The target is a helix-turn-helix domain-containing protein from Paenibacillus.

Target sequence: MNIEIICHLDSLLKQRGWDFKTAHKETGIREATISEWARNVNKTFSREQISVIMNTFNLTDLSQLITVKVEK

Starting binder: SESEAVDWLFSLIRSLFKDILEELDEERLRSIEKKLRKGLRELYEKYIKEKGISEEEADEGFEFDTDELAEIFVKVMDE

Predicted structure:
Amino acid sequence: MNIEIICHLDSLLKQRGWDFKTAHKETGIREATISEWARNVNKTFSREQISVIMNTFNLTDLSQLITVKVEK
Amino acid sequence: SESEAVDWLFSLIRSLFKDILEELDEERLRSIEKKLRKGLRELYEKYIKEKGISEEEADEGFEFDTDELAEIFVKVMDE
Repeated sequence: MNIEIICHLDSLLKQRGWDFKTAHKETGIREATISEWARNVNKTFSREQISVIMNTFNLTDLSQLITVKVEK
Repeated sequence: SESEAVDWLFSLIRSLFKDILEELDEERLRSIEKKLRKGLRELYEKYIKEKGISEEEADEGFEFDTDELAEIFVKVMDE
């Protein structure tokens, strides 16, 4: 079983028309980190960072931010 | 604390792999969840040891690699 984790921050930003500078202003998270998550080149998170993102985008379920792709 | 971190990571796993976990019967699911909690506890303890920090410091900035979470899940499911 092969599993890939995918972060959907890019889609969340596009839905709101936010660039990375706007996302930084709204979340307090560094632009570089936001860019890396949106591009799926960094998949390391803290509990605090996930909470900030979920609150900022009014997410009620983690699956709105991170999903699993199963390759069998 | 370790207990709180493990509970939170466990809730992440349940959310991420919900579709897979929902297909399991109750006995299988209970066995899987027990093994997952053990693996998540080991992950947290590894993080603390590698960083050389206290649980208080870890609670403020505990970081986890989602690829490691997936590896734990795959290992448990393959058992």

Every structure and outcome here is a computed prediction, not a measurement.

## Candidate 1

Q: Does Asp7Glu+Phe62Leu impair predicted binding?

A: No, it is left intact. Binder position 7, in the first helix, makes no steady contact either way. In a binder loop, Leu62 gains a backbone hydrogen bond with target Arg47, which Phe62 only grazes. This and a few new contacts elsewhere bring no clear benefit, so the parent sequence stays.

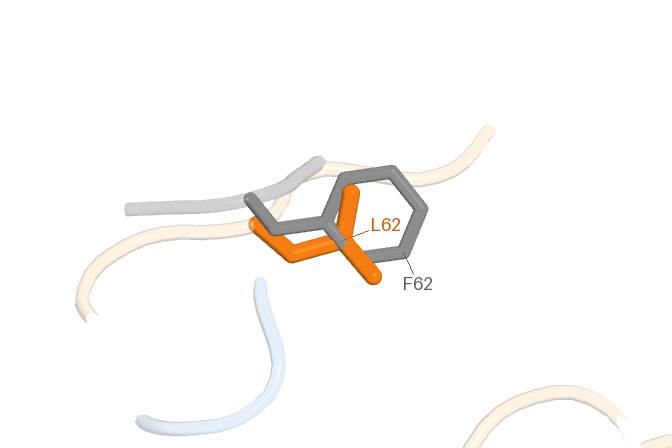
Phe62Leu, with the old side chain gray and the new orange; target residues, blue in close-ups, are too distant to appear here. Dashes in these pictures mark polar contacts in a single prediction; the text follows the consensus of the predictions, so the two can differ.

## Candidate 2

Q: Glu4Lys+Phe64His: good idea or bad idea for binding?

A: Bad idea; predicted binding drops. Binder position 4 only brushes target Arg47 either way. In the binder's strand, His64 keeps the backbone pairing and packing with target Phe45 but loses phenylalanine's contacts with target Ser46 and Ile50. A smaller, more polar ring may suit this greasy patch less, though either edit could be responsible.

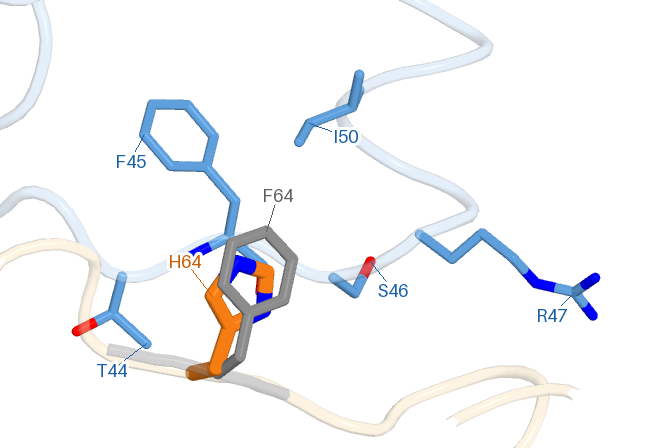
Phe64His beside target Phe45, Ser46 and Ile50.

## Candidate 3

Q: What happens to binding when the binder carries Glu60Asn?

A: Predicted binding stays level. Glu60, in the binder's third helix, scarcely reaches target Glu48, and asparagine merely skims target Ser46 and Glu48. The edit is not kept.

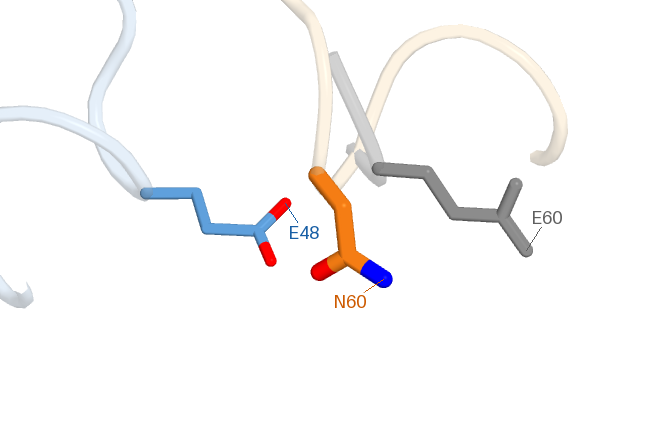
Glu60Asn near target Glu48.

## Candidate 4

Q: Does Phe62Tyr show enhanced affinity over the parent sequence?

A: No, predicted affinity is comparable. Both rings only graze target Phe45, Ser46 and Arg47, and the added hydroxyl finds no partner there. The parent sequence stays.

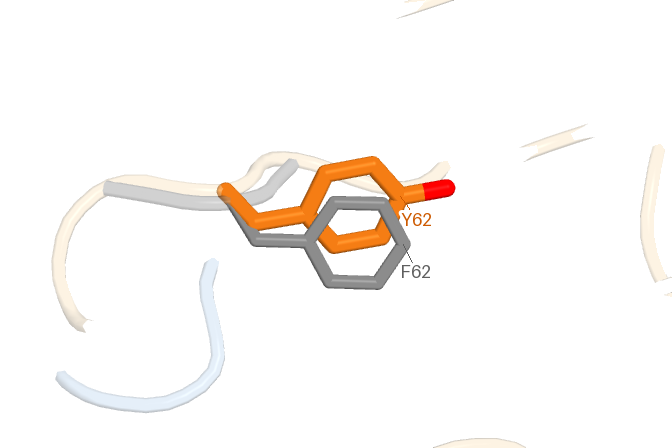
Phe62Tyr, with no target residue close enough to draw.

## Candidate 5

Q: Does Thr66Lys impair binding?

A: No, it improves predicted binding and is carried forward. In the binder's fourth helix, Thr66 packs against target Ile5 and Phe45 and bonds to the backbone of target Lys43. Lysine gives up Ile5 but keeps Phe45 and the backbone pairing, and adds hydrogen bonds to the backbone of target Asn40 and Asn42. Its length probably lets its amine reach this loop's carbonyls. Nearby, binder Phe62 and Glu63 gain hydrogen bonds with target Arg47 and Thr44, respectively.

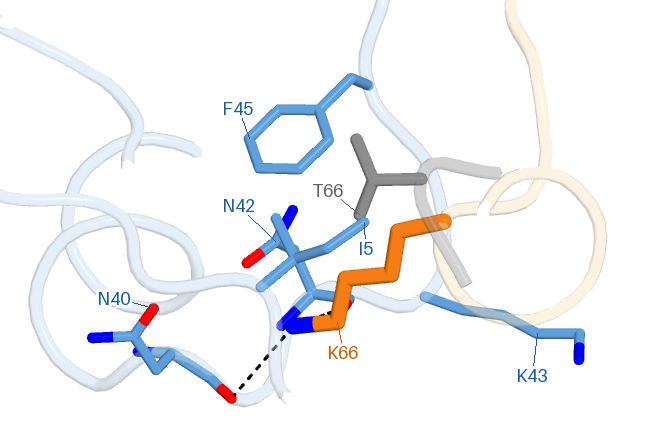
Thr66Lys among target Ile5, Asn40, Asn42, Lys43 and Phe45.

## Candidate 6

Q: Is Asp59Phe+Ala70Ile a good idea or a bad one?

A: A good one; predicted affinity rises, and both edits join the parent sequence. Phe59, in the binder's third helix, keeps aspartate's backbone hydrogen bond to target Arg47 and also lies against that residue. In the fourth helix, Ile70 touches target Ile3 and Ile5, where alanine reaches only Ile3. Added nonpolar contact plausibly helps, but neither edit can be credited alone.

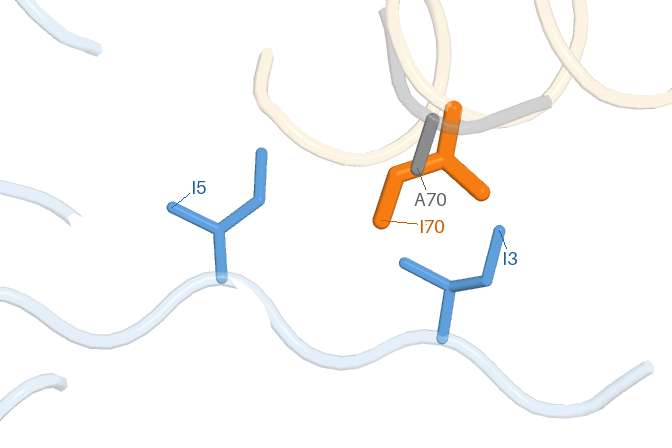
Ala70Ile against target Ile3 and Ile5.

## Candidate 7

Q: What happens to binding with Ile20Glu+Val74Lys?

A: It is predicted to improve, and both edits are kept. Binder Ile20 and Val74 hardly touch the target in the parent sequence. Now Glu20, in the first helix, rests on target Val70, while Lys74, in the fourth, packs against target Met1 and Ile3 and hydrogen bonds to Met1's backbone. Long side chains may suit these edges, offering carbon for packing while their charged tips stay exposed.

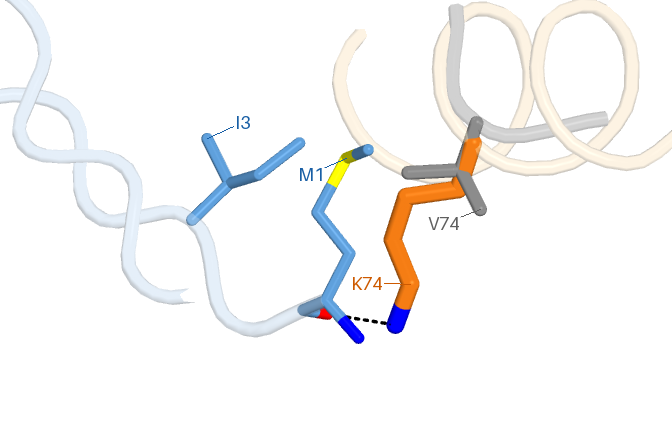
Val74Lys beside target Met1 and Ile3.

## Candidate 8

Q: Does Glu60Ser+Glu63Gly enhance affinity over the parent sequence?

A: No, predicted affinity is diminished. Binder Glu60 by now forms a salt bridge with target Arg47, which serine loses. In the binder's strand, glycine gives up Glu63's hydrogen bond to target Thr44 and its packing on target Thr44 and Ser46. Glycine's flexibility may also loosen the strand.

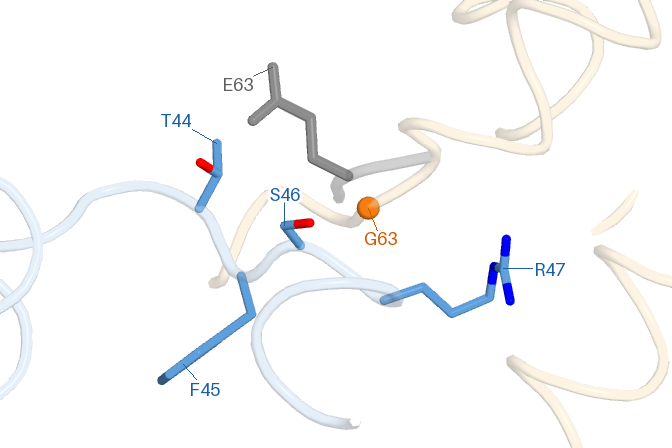
Glu63Gly opposite target Thr44, Phe45, Ser46 and Arg47.

## Candidate 9

Q: Does Phe59Tyr impair binding?

A: No; predicted binding is much the same. Tyrosine preserves both the packing and the backbone hydrogen bond with target Arg47, so either ring seems to serve. The parent sequence keeps Phe59.

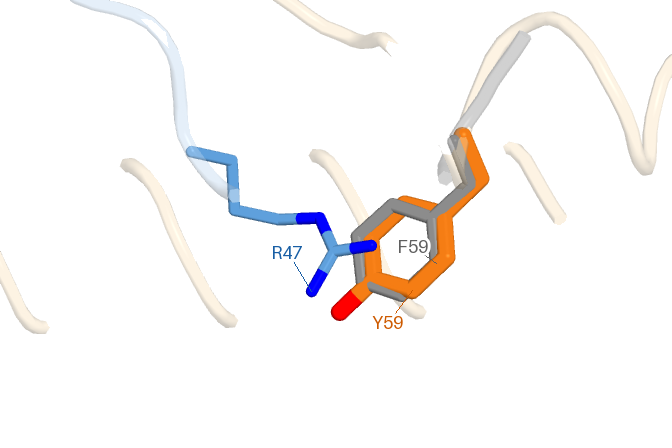
Phe59Tyr against target Arg47.

## Candidate 10

Q: Glu20Arg+Glu60Ser: good or bad for binding?

A: Bad; predicted binding falls. Arg20 loses glutamate's packing on target Val70, and binder Phe17 loses that contact too. Ser60 again forfeits the salt bridge with target Arg47. Both candidates carrying this serine fare worse, but neither isolates it.

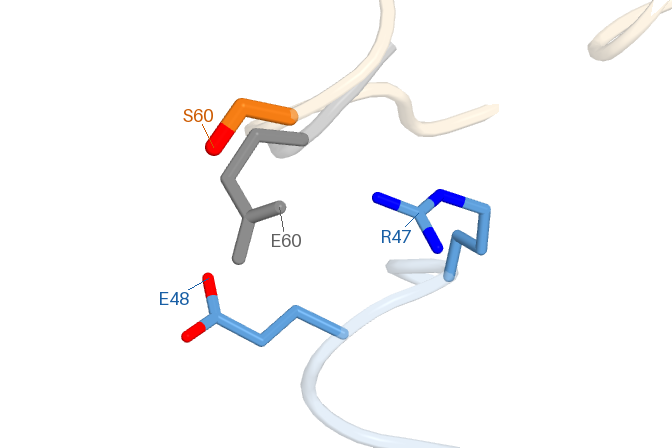
Glu60Ser near target Arg47 and Glu48.

## Candidate 11

Q: What happens to binding when the binder carries Lys66Glu?

A: Predicted binding deteriorates sharply. Glutamate gains a salt bridge with target Lys43 but loses all contact with target Asn42. Binder Asp65 loses its own salt bridge to that lysine, and binder Glu63 its hydrogen bond to target Thr44. A carboxylate cannot donate a hydrogen bond to a backbone carbonyl, which probably makes it a poor match for this loop.

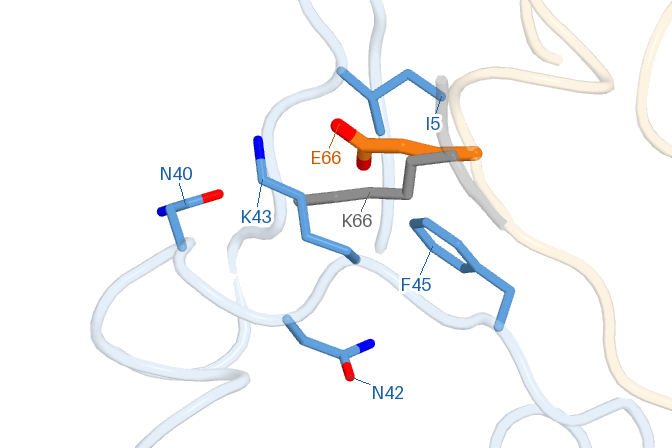
Lys66Glu among target Ile5, Asn40, Asn42, Lys43 and Phe45.

## Candidate 12

Q: Does Glu60Gln show enhanced affinity over the parent sequence?

A: No, predicted affinity is similar, and the edit is not kept. Glutamine retains the backbone hydrogen bond to target Arg47, shedding both the salt bridge and a like-charge approach to target Glu48. The two may cancel. Losing that bridge therefore seems insufficient to explain the Ser60 candidates.

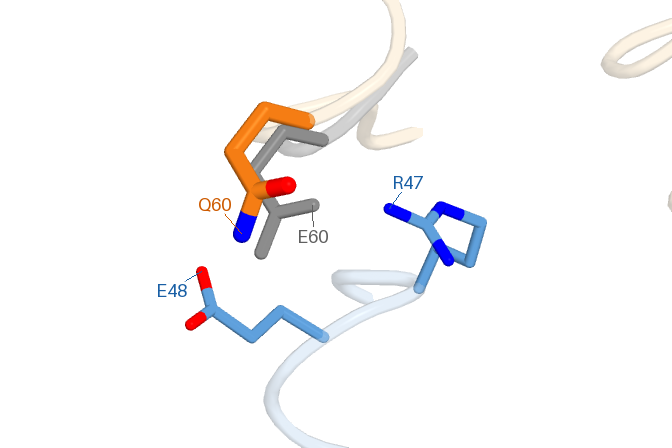
Glu60Gln near target Arg47 and Glu48.

## Candidate 13

Q: Does Leu16Met+Glu63Asp impair binding?

A: Yes, predicted binding is impaired. Leu16, in the binder's first helix, nestles against target Leu62, Ile66, Thr67 and Val68; methionine keeps only Ile66 and Val68. The shorter Asp63 still packs but no longer hydrogen bonds to target Thr44. Either loss could matter.

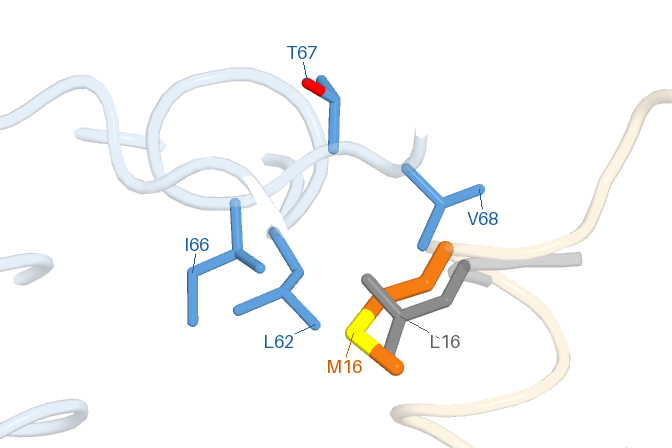
Leu16Met facing target Leu62, Ile66, Thr67 and Val68.

## Candidate 14

Q: Is Glu60Leu+Lys66Tyr a good idea or a bad one?

A: A bad one; predicted binding drops steeply. Leu60 loses the salt bridge with target Arg47. Tyr66 packs broadly and hydrogen bonds to target Asn42, but lysine's bond to that residue's backbone disappears. Binder Leu12 also loses target Leu62, and binder Glu63 its bond to target Thr44. The bulky ring may shift the binder, though its effect is not isolated.

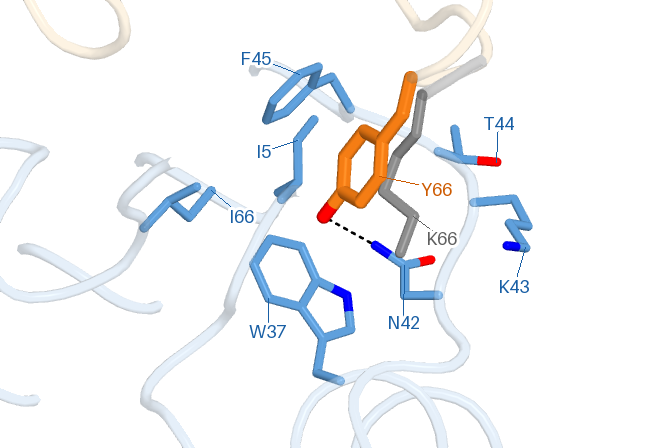
Lys66Tyr among target Ile5, Asn42, Lys43, Thr44 and Phe45.

## Candidate 15

Q: What happens to binding with Leu16Met+Phe62Trp?

A: It is predicted to weaken greatly. Met16 picks up target Ile5 but again loses target Leu62 and Thr67. Trp62 keeps the backbone bond with target Arg47, while binder Glu63 loses its bond to target Thr44. Leucine's branched shape may fit better at binder position 16, but these contacts do not fully explain so large a drop.

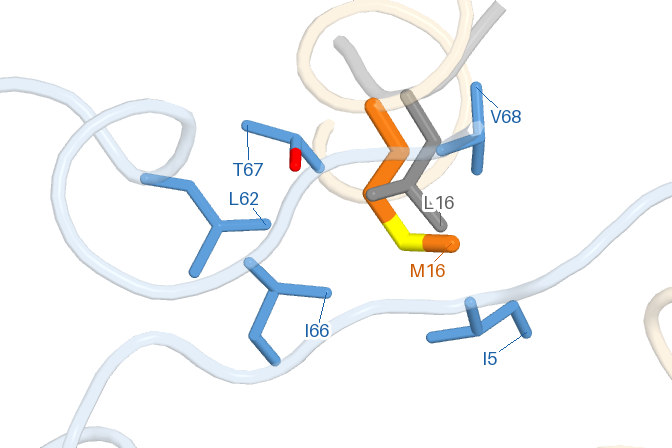
Leu16Met facing target Ile5, Leu62, Ile66, Thr67 and Val68.

## Candidate 16

Q: Does Ala5Gly enhance affinity over the parent sequence?

A: Yes, predicted affinity is enhanced, and the edit is kept. Neither residue, early in the binder's first helix, touches the target steadily, so contacts do not explain the gain.

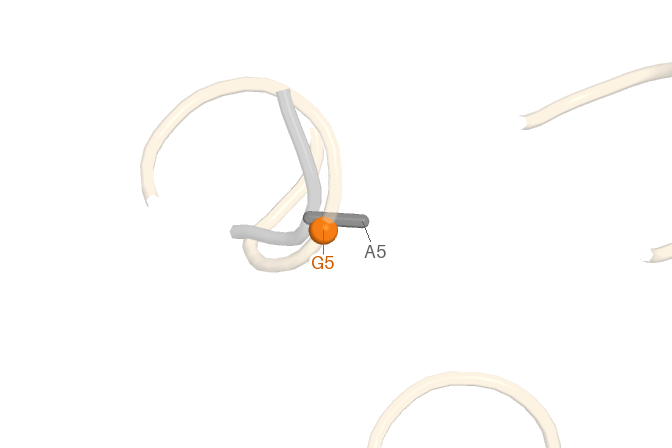
Ala5Gly, with no target residue close enough to draw.

## Candidate 17

Q: Does Tyr44Phe+Lys46Arg impair binding?

A: Yes, predicted binding suffers. Both positions lie in the binder's second helix, without steady target contact before or after. Any effect is presumably indirect.

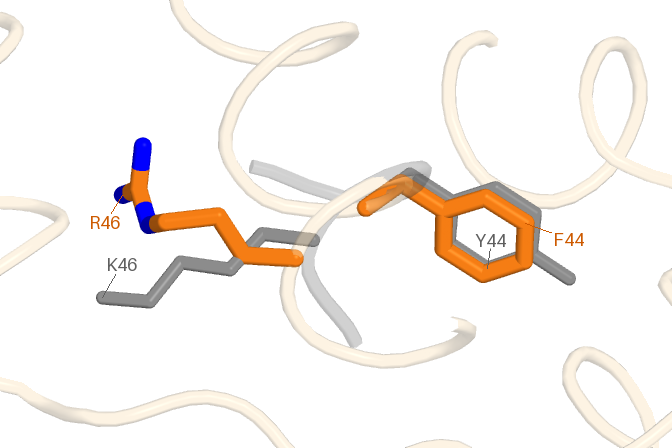
Tyr44Phe+Lys46Arg, with no target residue in range.

## Candidate 18

Q: Lys35Phe+Asp78Asn: good idea or bad idea for binding?

A: Neither, really. Predicted binding holds steady. These positions, in the binder's second and fourth helices, have no lasting target contact either way, and the parent sequence stays.

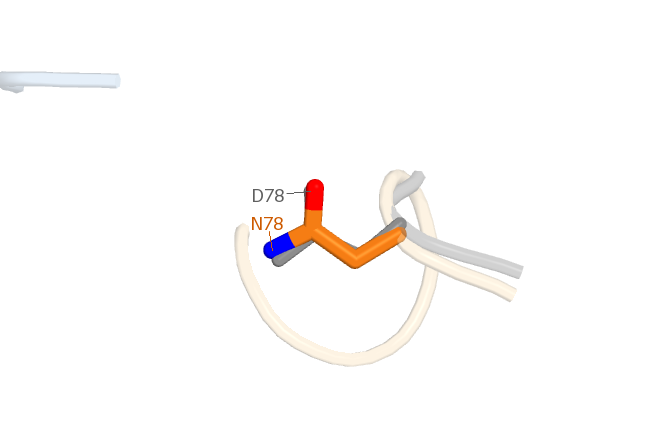
Asp78Asn, with no target residue nearby.

## What the predictions favor

The best design is candidate 16, carrying Ala5Gly+Ile20Glu+Asp59Phe+Thr66Lys+Ala70Ile+Val74Lys. It is predicted to bind far better than the starting binder, with a confidently modelled interface.

Final binder: SESEGVDWLFSLIRSLFKDELEELDEERLRSIEKKLRKGLRELYEKYIKEKGISEEEAFEGFEFDKDELIEIFKKVMDE

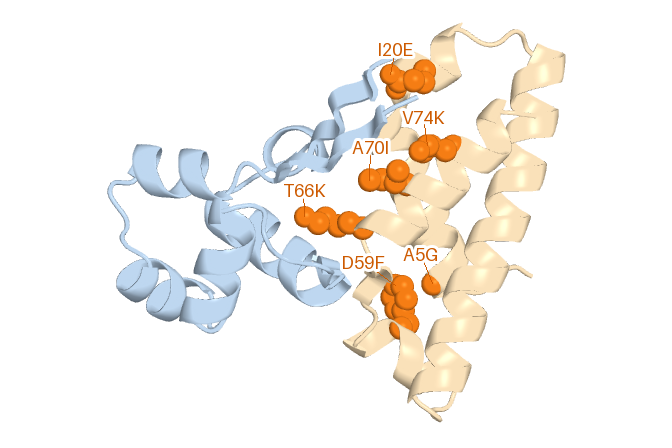
The final complex, target pale blue and binder pale orange, with side chains that differ from the start as orange spheres.

The predictions favor nonpolar side chains over the target's hydrophobic surface. Binder Trp8 covers target Arg47 and Ile50; binder Leu12, Leu16 and Phe17 cover target Leu62, Ile66 and Val68; and binder Ile70 and Phe73 gather around target Ile3 and Ile5. At the edges, the long binder side chains Glu20 and Lys74 reach target Val70 and Met1, respectively.

They also favor a short binder strand, with Phe64 pairing with target Phe45 and Glu63 bonding to target Thr44, beside an aromatic ring at binder position 59 against target Arg47. The clearest preference is for lysine at binder position 66, long enough to lie across target Phe45 and donate a hydrogen bond to the backbone of target Asn42.

Glutamate at that position is strongly disfavored. On the less certain evidence of paired edits, the binder should also avoid Tyr66, Met16, Arg20, His64, Trp62, serine or leucine at 60, and a shorter side chain at 63.